# A nanobody against a Nocardiopsaceae SCP2 domain-containing protein

This site posed a problem of mixed chemistry. On the target, an SCP2 domain-containing protein from Nocardiopsaceae, hydrophobic helical surfaces lay beside charged side chains and exposed backbone. A binder had to cover nonpolar groups without stranding their polar neighbours away from both water and hydrogen-bond partners.

Target sequence: MSSIDTCLAGIEKVNQRILAQPDEKRRKYIRERSLSVEVPDLETVFDMRLTLDGLVDITHRPADRPAPRAQVRITVASEDLVALAEDRLDAAKAVFGRRVRIDASVGDLLRVRKLL

Starting nanobody sequence: EVQLVESGGGLVQPGGSLRLSCAASRFIFRPLFMYWVRQAPGKGLEWVSEIDSKDGTTKYPDSVKGRFTISRDNAKNTLYLQMNSLRPEDTAVYYCAAFALSGYDEDGERIKAYRGQGTLVTVSS

Predicted structure:
């Protein structure tokens, strides 16, 4: 089990990988989206937005506190979140191993595959 | 709800061949990408092939390249894995997996990840 602070550091690592992409690529493939990352073992949801400036407005809340439904919704245990962020766990492997659940539009999946 | 069902696993000697099949439970199944993944005893999942359902492009890791071939029969909604020159380290439960269209809502057409229950392949003398 990883802490909330360790998960936040992991999210920031993912943010740095997004920001490392060339401006032209980010403009081409990023659409503004609300995101939620539910972490059941911490009973916590991290809310944020994907923008041309990366992941912004990163906050967290208890899982039982209601919030507007995000456009991209991810469910992952705390240790798997950190492993994905540290590139120790392949994303497709995690999804098909049922370690990560992703609920997203077709367009968003295809754009993310091309961006990263 | 779509279910993926694998078949064709079994016991085979080193150097042998097997062909795995994967069928979708529904008449209408619109995959974007399909995969074979495997899990050896005591190990994590490993992908072993990918096929793009639109243009048929295939990908393989070095560990199986040249020995395994993924293919799809679009008319039958069936995915195959031809495994040749099998080695003891290929022993695993093999899963069919896909990213496929699952519906439509206000955010557009949605996708889901699907994985079957697996079929056991044992390569042993």
């Amino acid at each position: 089990m990883s802490s909330i602070d360790t998960c936040l550091a992991g999210i920031e690592k993912v943010n740095q990988r997004i920001l490392a992409q060339p401006d032209e690529k980010r403009r081409k493939y990023i659409r503004e989206r609300s995101l939620s990352v539910e972490v059941p073992d911490l009973e916590t949801v991290f809310d944020m937005r994907l923008t041309l400036d990366g992941l912004v407005d990163i906050t967290h809340r208890p899982a039982d506190r209601p919030a507007p439904r995000a456009q991209v919704r991810i469910t992952v245990a705390s240790e798997d979140l950190v492993a994905l962020a540290e590139d120790r766990l392949d994303a497709a492997k995690a999804v098909f191993g049922r370690r990560v659940r992703i609920d997203a539009s077709v367009g968003d999946l295809l754009r993310v595959r091309k961006l990263l | 709800e779509v279910q993926l069902v694998e078949s064709g696993g079994g016991l085979v000697q080193p150097g042998g061949s097997l062909r795995l099949s994967c069928a979708a439970s529904r008449f209408i199944f619109r995959p974007l990408f399909m995969y074979w993944v495997r899990q050896a005893p005591g190990k994590g999942l490993e992908w072993v092939s990918e096929i793009d359902s639109k243009d048929g492009t295939t990908k393989y890791p070095d560990s199986v390249k040249g020995r395994f071939t993924i293919s799809r029969d679009n008319a039958k909604n069936t995915l195959y894995l031809q495994m040749n020159s099998l080695r003891p380290e290929d022993t695993a439960v093999y899963y069919c997996a896909a990213f496929a269209l699952s519906g439509y809502d206000e955010d557009g057409e949605r996708i889901k990840a699907y994985r079957g229950q697996g079929t056991l392949v044992t390569v042993s003398s």

All structures and effects on binding were computed with a model rather than measured. Numbering is sequential along each chain and follows no antibody scheme. The mutants formed a ranked series, each made from and compared with the best design so far.

In the starting complex, binder Y35, A97, F99 and A113 gathered around target F96, while CDR1 and CDR3 shared the helix bearing target V106, L109, L110 and R113. CDR3 also reached target D103, A104 and S105, just before that helix.

## The helix from target V106 to R113

With I111D in CDR3, the nanobody was less likely to bind, by the model, and the starting design stayed in place. The isoleucine had rested against target V106 and L109, whereas the aspartate mutant could not be placed reliably. A carboxylate was probably costly to bury against these hydrocarbon side chains.

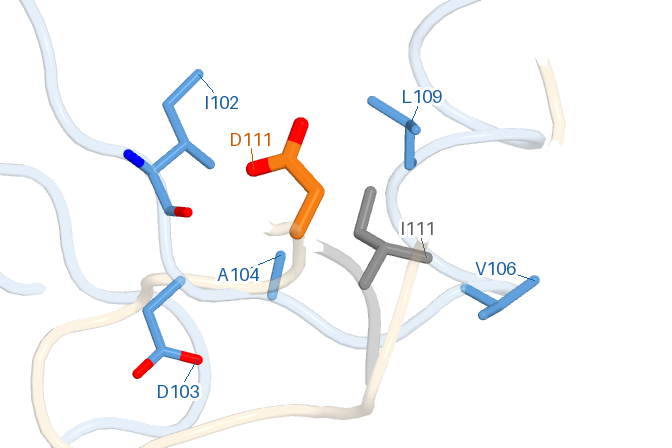
I111D is laid onto the earlier design's pose near target A104, V106 and L109, with the old side chain gray, the new one orange and target residues blue. Only one of the repeated predictions is pictured each time, with dashes for its possible hydrogen bonds; the text goes by what most predictions agree on, which may be fewer bonds.

L32I in CDR1 was predicted to boost binding and was carried forward. Leucine had lain against target V106, while isoleucine only grazed target L110. Elsewhere, binder D107 gained contact with target Q71, and binder L45 met target F96 but lost its backbone hydrogen bond to target K93. Since position 32 itself touched the target less, the benefit may have come from a resettling of the wider interface.

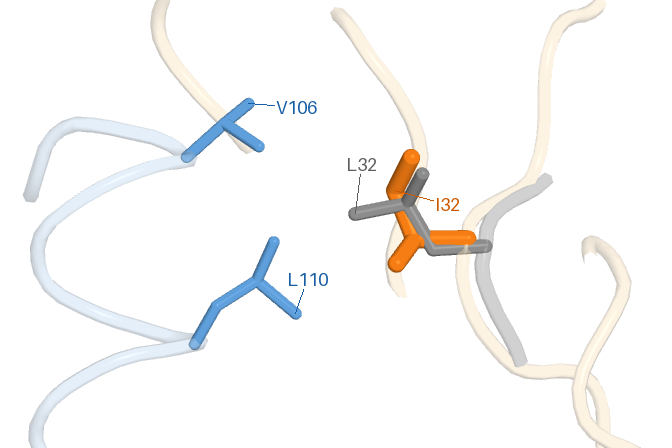
L32I is shown beside target V106 and L110.

F33L, at the next CDR1 position, was expected to give a weaker binder and was dropped. Phenylalanine had covered target L110 and R113, but leucine reached only R113, and binder R115 lost a backbone hydrogen bond to target R98. The broad ring apparently spanned this part of the helix better than a smaller aliphatic group could.

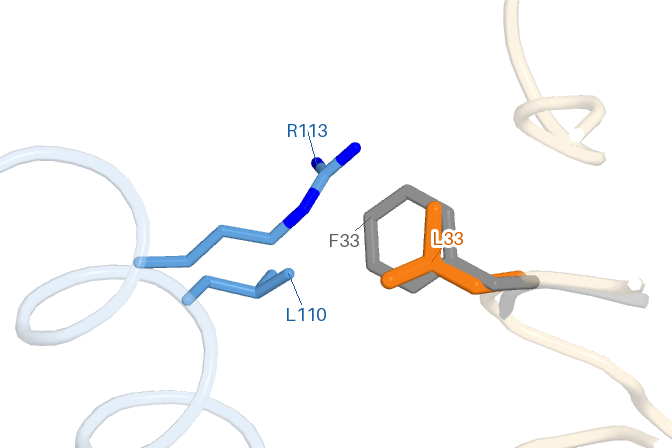
F33L is shown with target L110 and R113.

## The strand at target D103 and the CDR2 periphery

R110S in CDR3 was predicted to diminish binding sharply, so arginine stayed. It had formed a salt bridge with target D103, hydrogen-bonded to the backbone of target Q71 and D103, and lain along A104 and S105, despite the like charge of target R73 nearby. Serine yielded no dependable complex, presumably because it had neither the reach nor the charge to maintain this network.

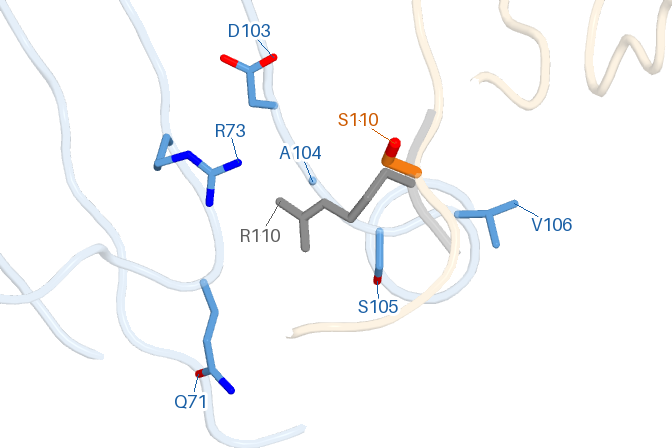
R110S is shown among target Q71, R73, D103, A104 and S105.

The CDR2 mutation D52S made the nanobody more likely to bind, by the model, and joined L32I in the best design so far. Neither aspartate nor serine touched the target consistently, so the contacts did not explain the gain. An indirect effect of removing the negative charge, or of altering the loop, was possible.

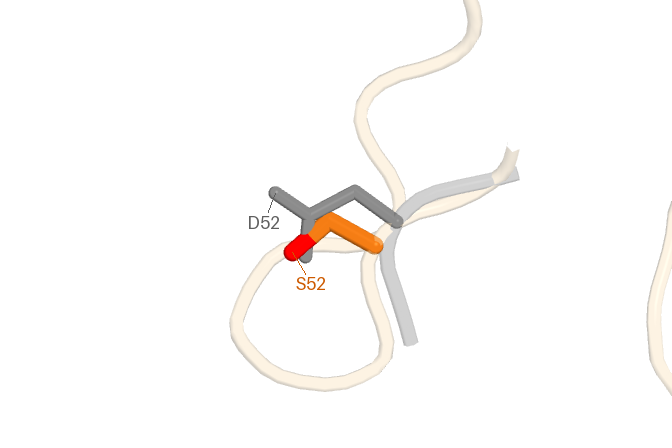
D52S is shown with no target residue close enough to draw.

The R110F mutant was expected to be a far weaker binder and was set aside. Arginine had tied CDR3 to target Q71 and D103, but with phenylalanine the model found no convincing arrangement. The ring offered bulk without charge or hydrogen-bond donors, which suggested that filling the space was insufficient.

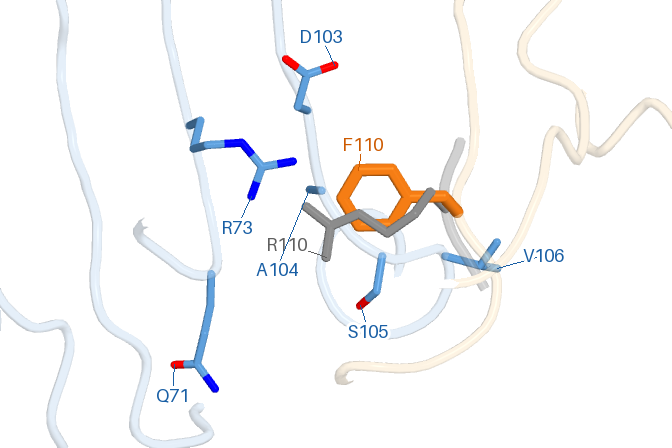
R110F is shown near target Q71, D103, A104 and S105.

R110H left the nanobody much less likely to bind, by the model, and was not kept. Its position on the target became uncertain. Histidine can donate hydrogen bonds, but it is shorter than arginine and mostly uncharged at neutral pH, so it probably could not replace the salt bridge to target D103 while also reaching the Q71 backbone.

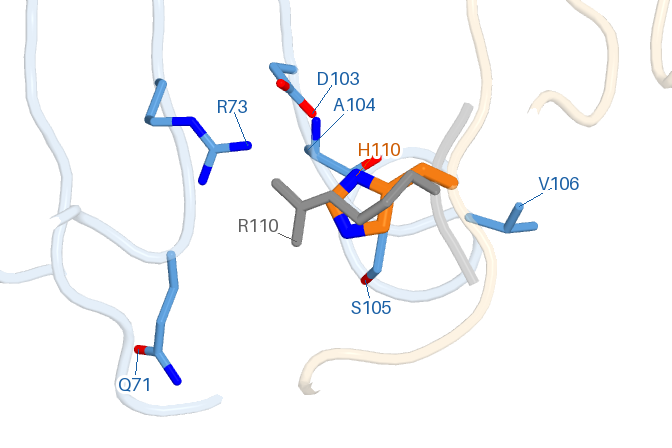
R110H is shown with target Q71, R73 and D103.

## The hydrophobic surface around target L109

I111V was predicted to leave binding essentially unchanged, and isoleucine was retained. Both residues touched target V106 and L109, and both made a main-chain hydrogen bond with the backbone of target A104. Valine shares isoleucine's branching at the beta carbon, and the carbon it lacks seemed dispensable here.

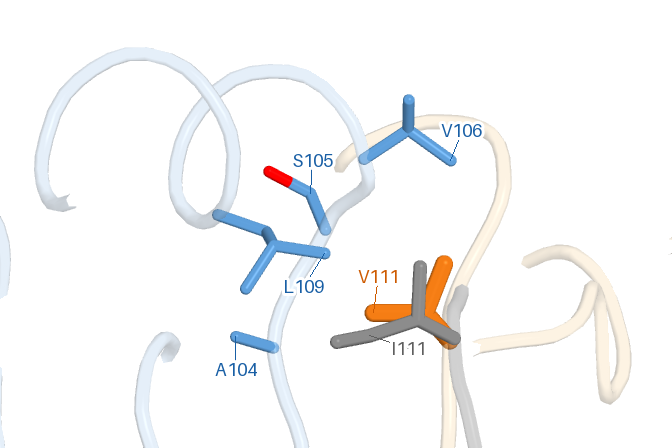
I111V is shown against target A104, V106 and L109.

A far weaker binder was expected from I111L, which was discarded. Isoleucine's contacts with target A104, V106 and L109 gave way to a complex too uncertain to interpret. Leucine matches isoleucine in size and is similarly hydrophobic, but branches farther from the backbone. Together with the valine and aspartate results, this suggested a need for a nonpolar, beta-branched residue, perhaps to fit the helix while keeping the backbone extended.

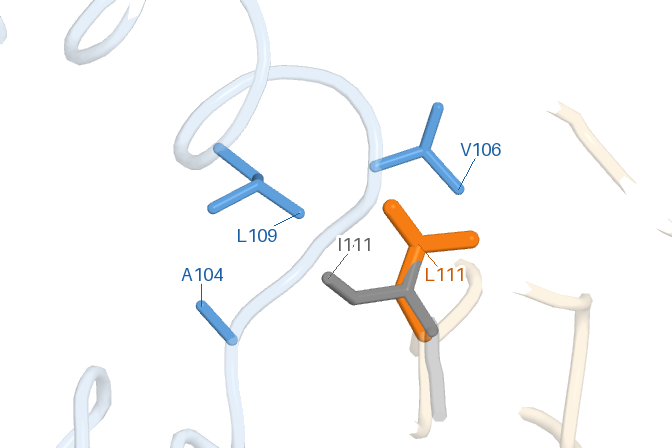
I111L is shown beside target A104, V106 and L109.

F33E in CDR1 was predicted to diminish binding greatly and was not carried forward. In the best design so far, the ring lay across target L109, L110 and R113, while the glutamate mutant had no reliable placement. Glutamate might in principle have paired with R113, but it would also have brought charge against the leucines. As with F33L, loss of nonpolar coverage was a likely cost.

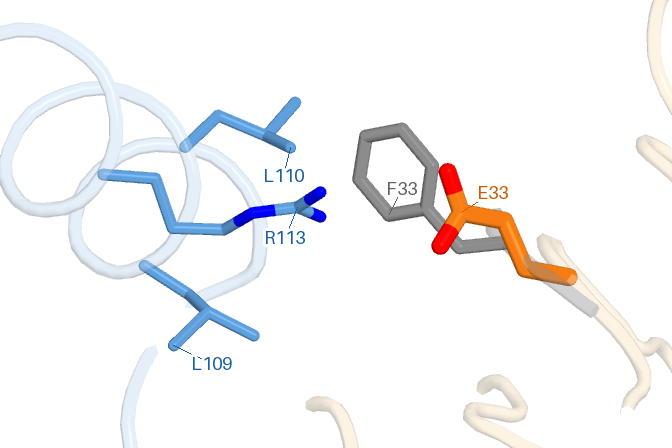
F33E is shown with target L109, L110 and R113.

## CDR3 beside target Q71 and R73

With D107W, the nanobody was about as likely to bind as before, by the model, so aspartate remained. Tryptophan touched target Q71 as aspartate had, and binder D105 gained a salt bridge with target R73 without any clear net benefit. Tolerance of such different side chains suggested that position 107 had room to spare.

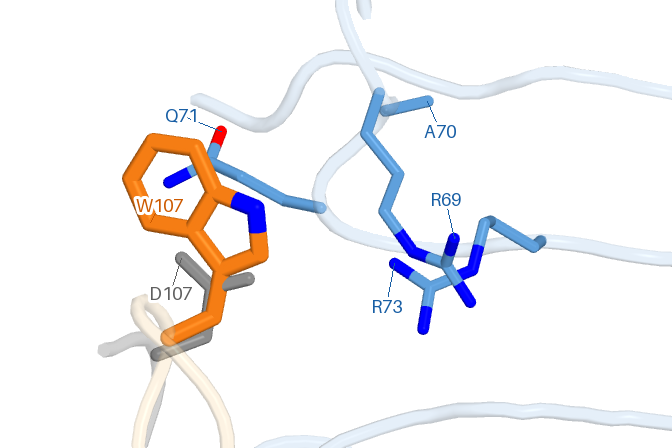
D107W is shown near target R69, A70, Q71 and R73.

R110Y was expected to make a much weaker binder and was rejected. The model could not settle on a complex once arginine's bonds to target Q71 and D103 were removed. Tyrosine adds a hydroxyl to the phenylalanine ring, but that neutral group was apparently no substitute for a charged guanidinium, which donates hydrogen bonds in several directions.

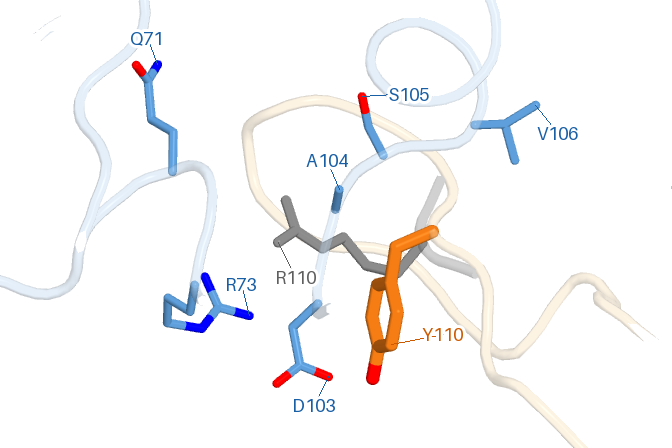
R110Y is shown among target Q71, R73, D103 and S105.

## Around target V106, F96 and A104

L101V in CDR3 was predicted to boost binding, and it was kept alongside L32I and D52S. Leucine had pressed against target V106, whereas the shorter valine only brushed it. Less contact did not by itself explain the gain. Valine may have eased crowding around V106, which several binder residues approached, or favored a more suitable loop shape.

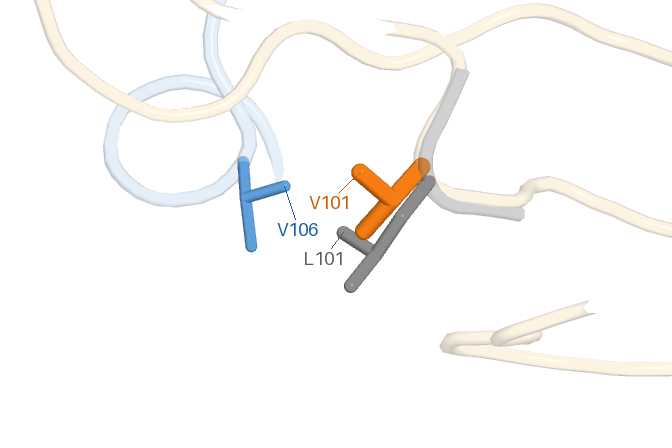
L101V is shown next to target V106.

The A98Y mutant, changed at the base of CDR3, was less likely to bind, by the model, and alanine stayed. Both residues made only glancing contact with target F96, so the contacts offered no clear cause. The much larger tyrosine may have disturbed its binder neighbours A97 and F99, which lay against F96.

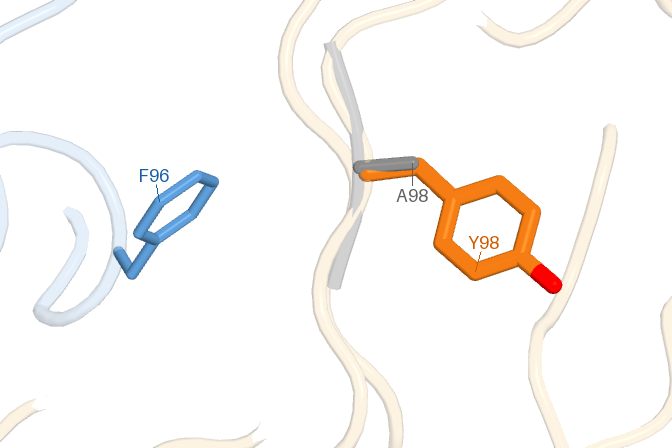
A98Y is shown with target F96.

For I32E in CDR1, the prediction was greatly diminished binding, and isoleucine was kept. In the best design so far, I32 sat against target V106, but the glutamate mutant could not be positioned with confidence. Leucine and isoleucine had both been accommodated here, so a charge facing the hydrophobic helix was the probable problem.

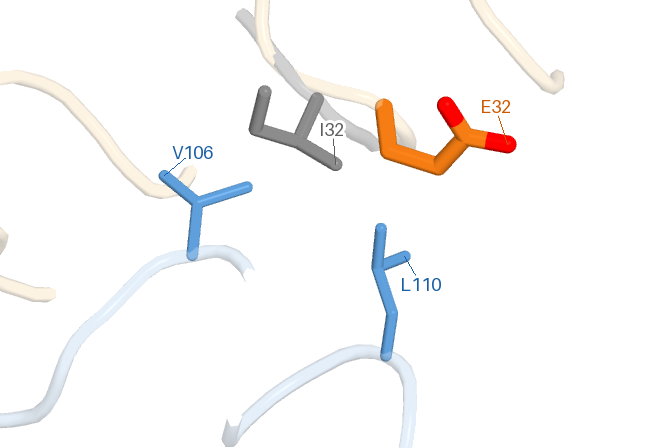
I32E is laid onto the earlier design's pose beside target V106 and L110.

R110V was expected to produce a far weaker binder and was not adopted. Valine still touched target A104 but lost the salt bridge to D103, the hydrogen bonds to the Q71 and D103 backbone, and the contact with S105. Binder D107 also parted from target Q71. These losses supported the inference that arginine's long, polar side chain held this stretch of CDR3 against the target.

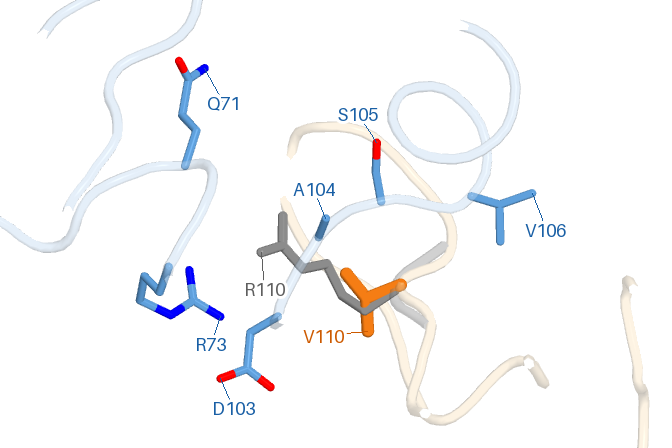
R110V is shown with target Q71, D103, A104 and S105.

## The whole interface

The best design overall carried L32I, D52S and L101V. It was far more likely to bind than the starting design, by the model, and its interface was predicted with confidence.

Final nanobody sequence: EVQLVESGGGLVQPGGSLRLSCAASRFIFRPIFMYWVRQAPGKGLEWVSEISSKDGTTKYPDSVKGRFTISRDNAKNTLYLQMNSLRPEDTAVYYCAAFAVSGYDEDGERIKAYRGQGTLVTVSS

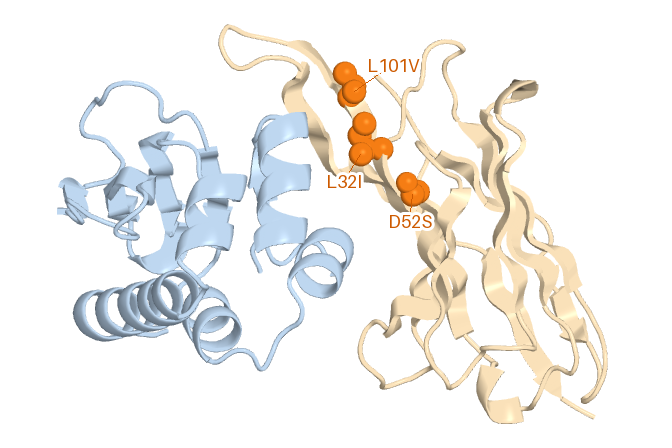
The final complex is shown with the target pale blue, the binder pale orange and the side chains from L32I, D52S and L101V as orange spheres.

The predictions favored a binder that combined a specific polar anchor with closely fitted hydrophobic coverage. The anchor was binder R110, which engaged target D103 and the nearby backbone, and none of the small, branched or aromatic replacements tried came close. On either side, binder E109 and I111 paired their main chains with those of target V106 and A104, respectively. Binder Y35, L45, A97, F99 and A113 surrounded target F96, and binder E50 formed a salt bridge with target R113, although none of these six positions was varied.

Along the target helix from V106 to R113, the predictions favored phenylalanine at binder position 33, isoleucine or valine at 111, isoleucine at 32 and valine at 101. At the periphery, serine was preferred to aspartate at 52, and position 107 accepted either aspartate or tryptophan. For predicted binding, the changes to avoid were losing arginine at 110, placing acidic side chains at 32, 33 or 111, using leucine at 33 or 111, and adding the bulk of tyrosine at 98.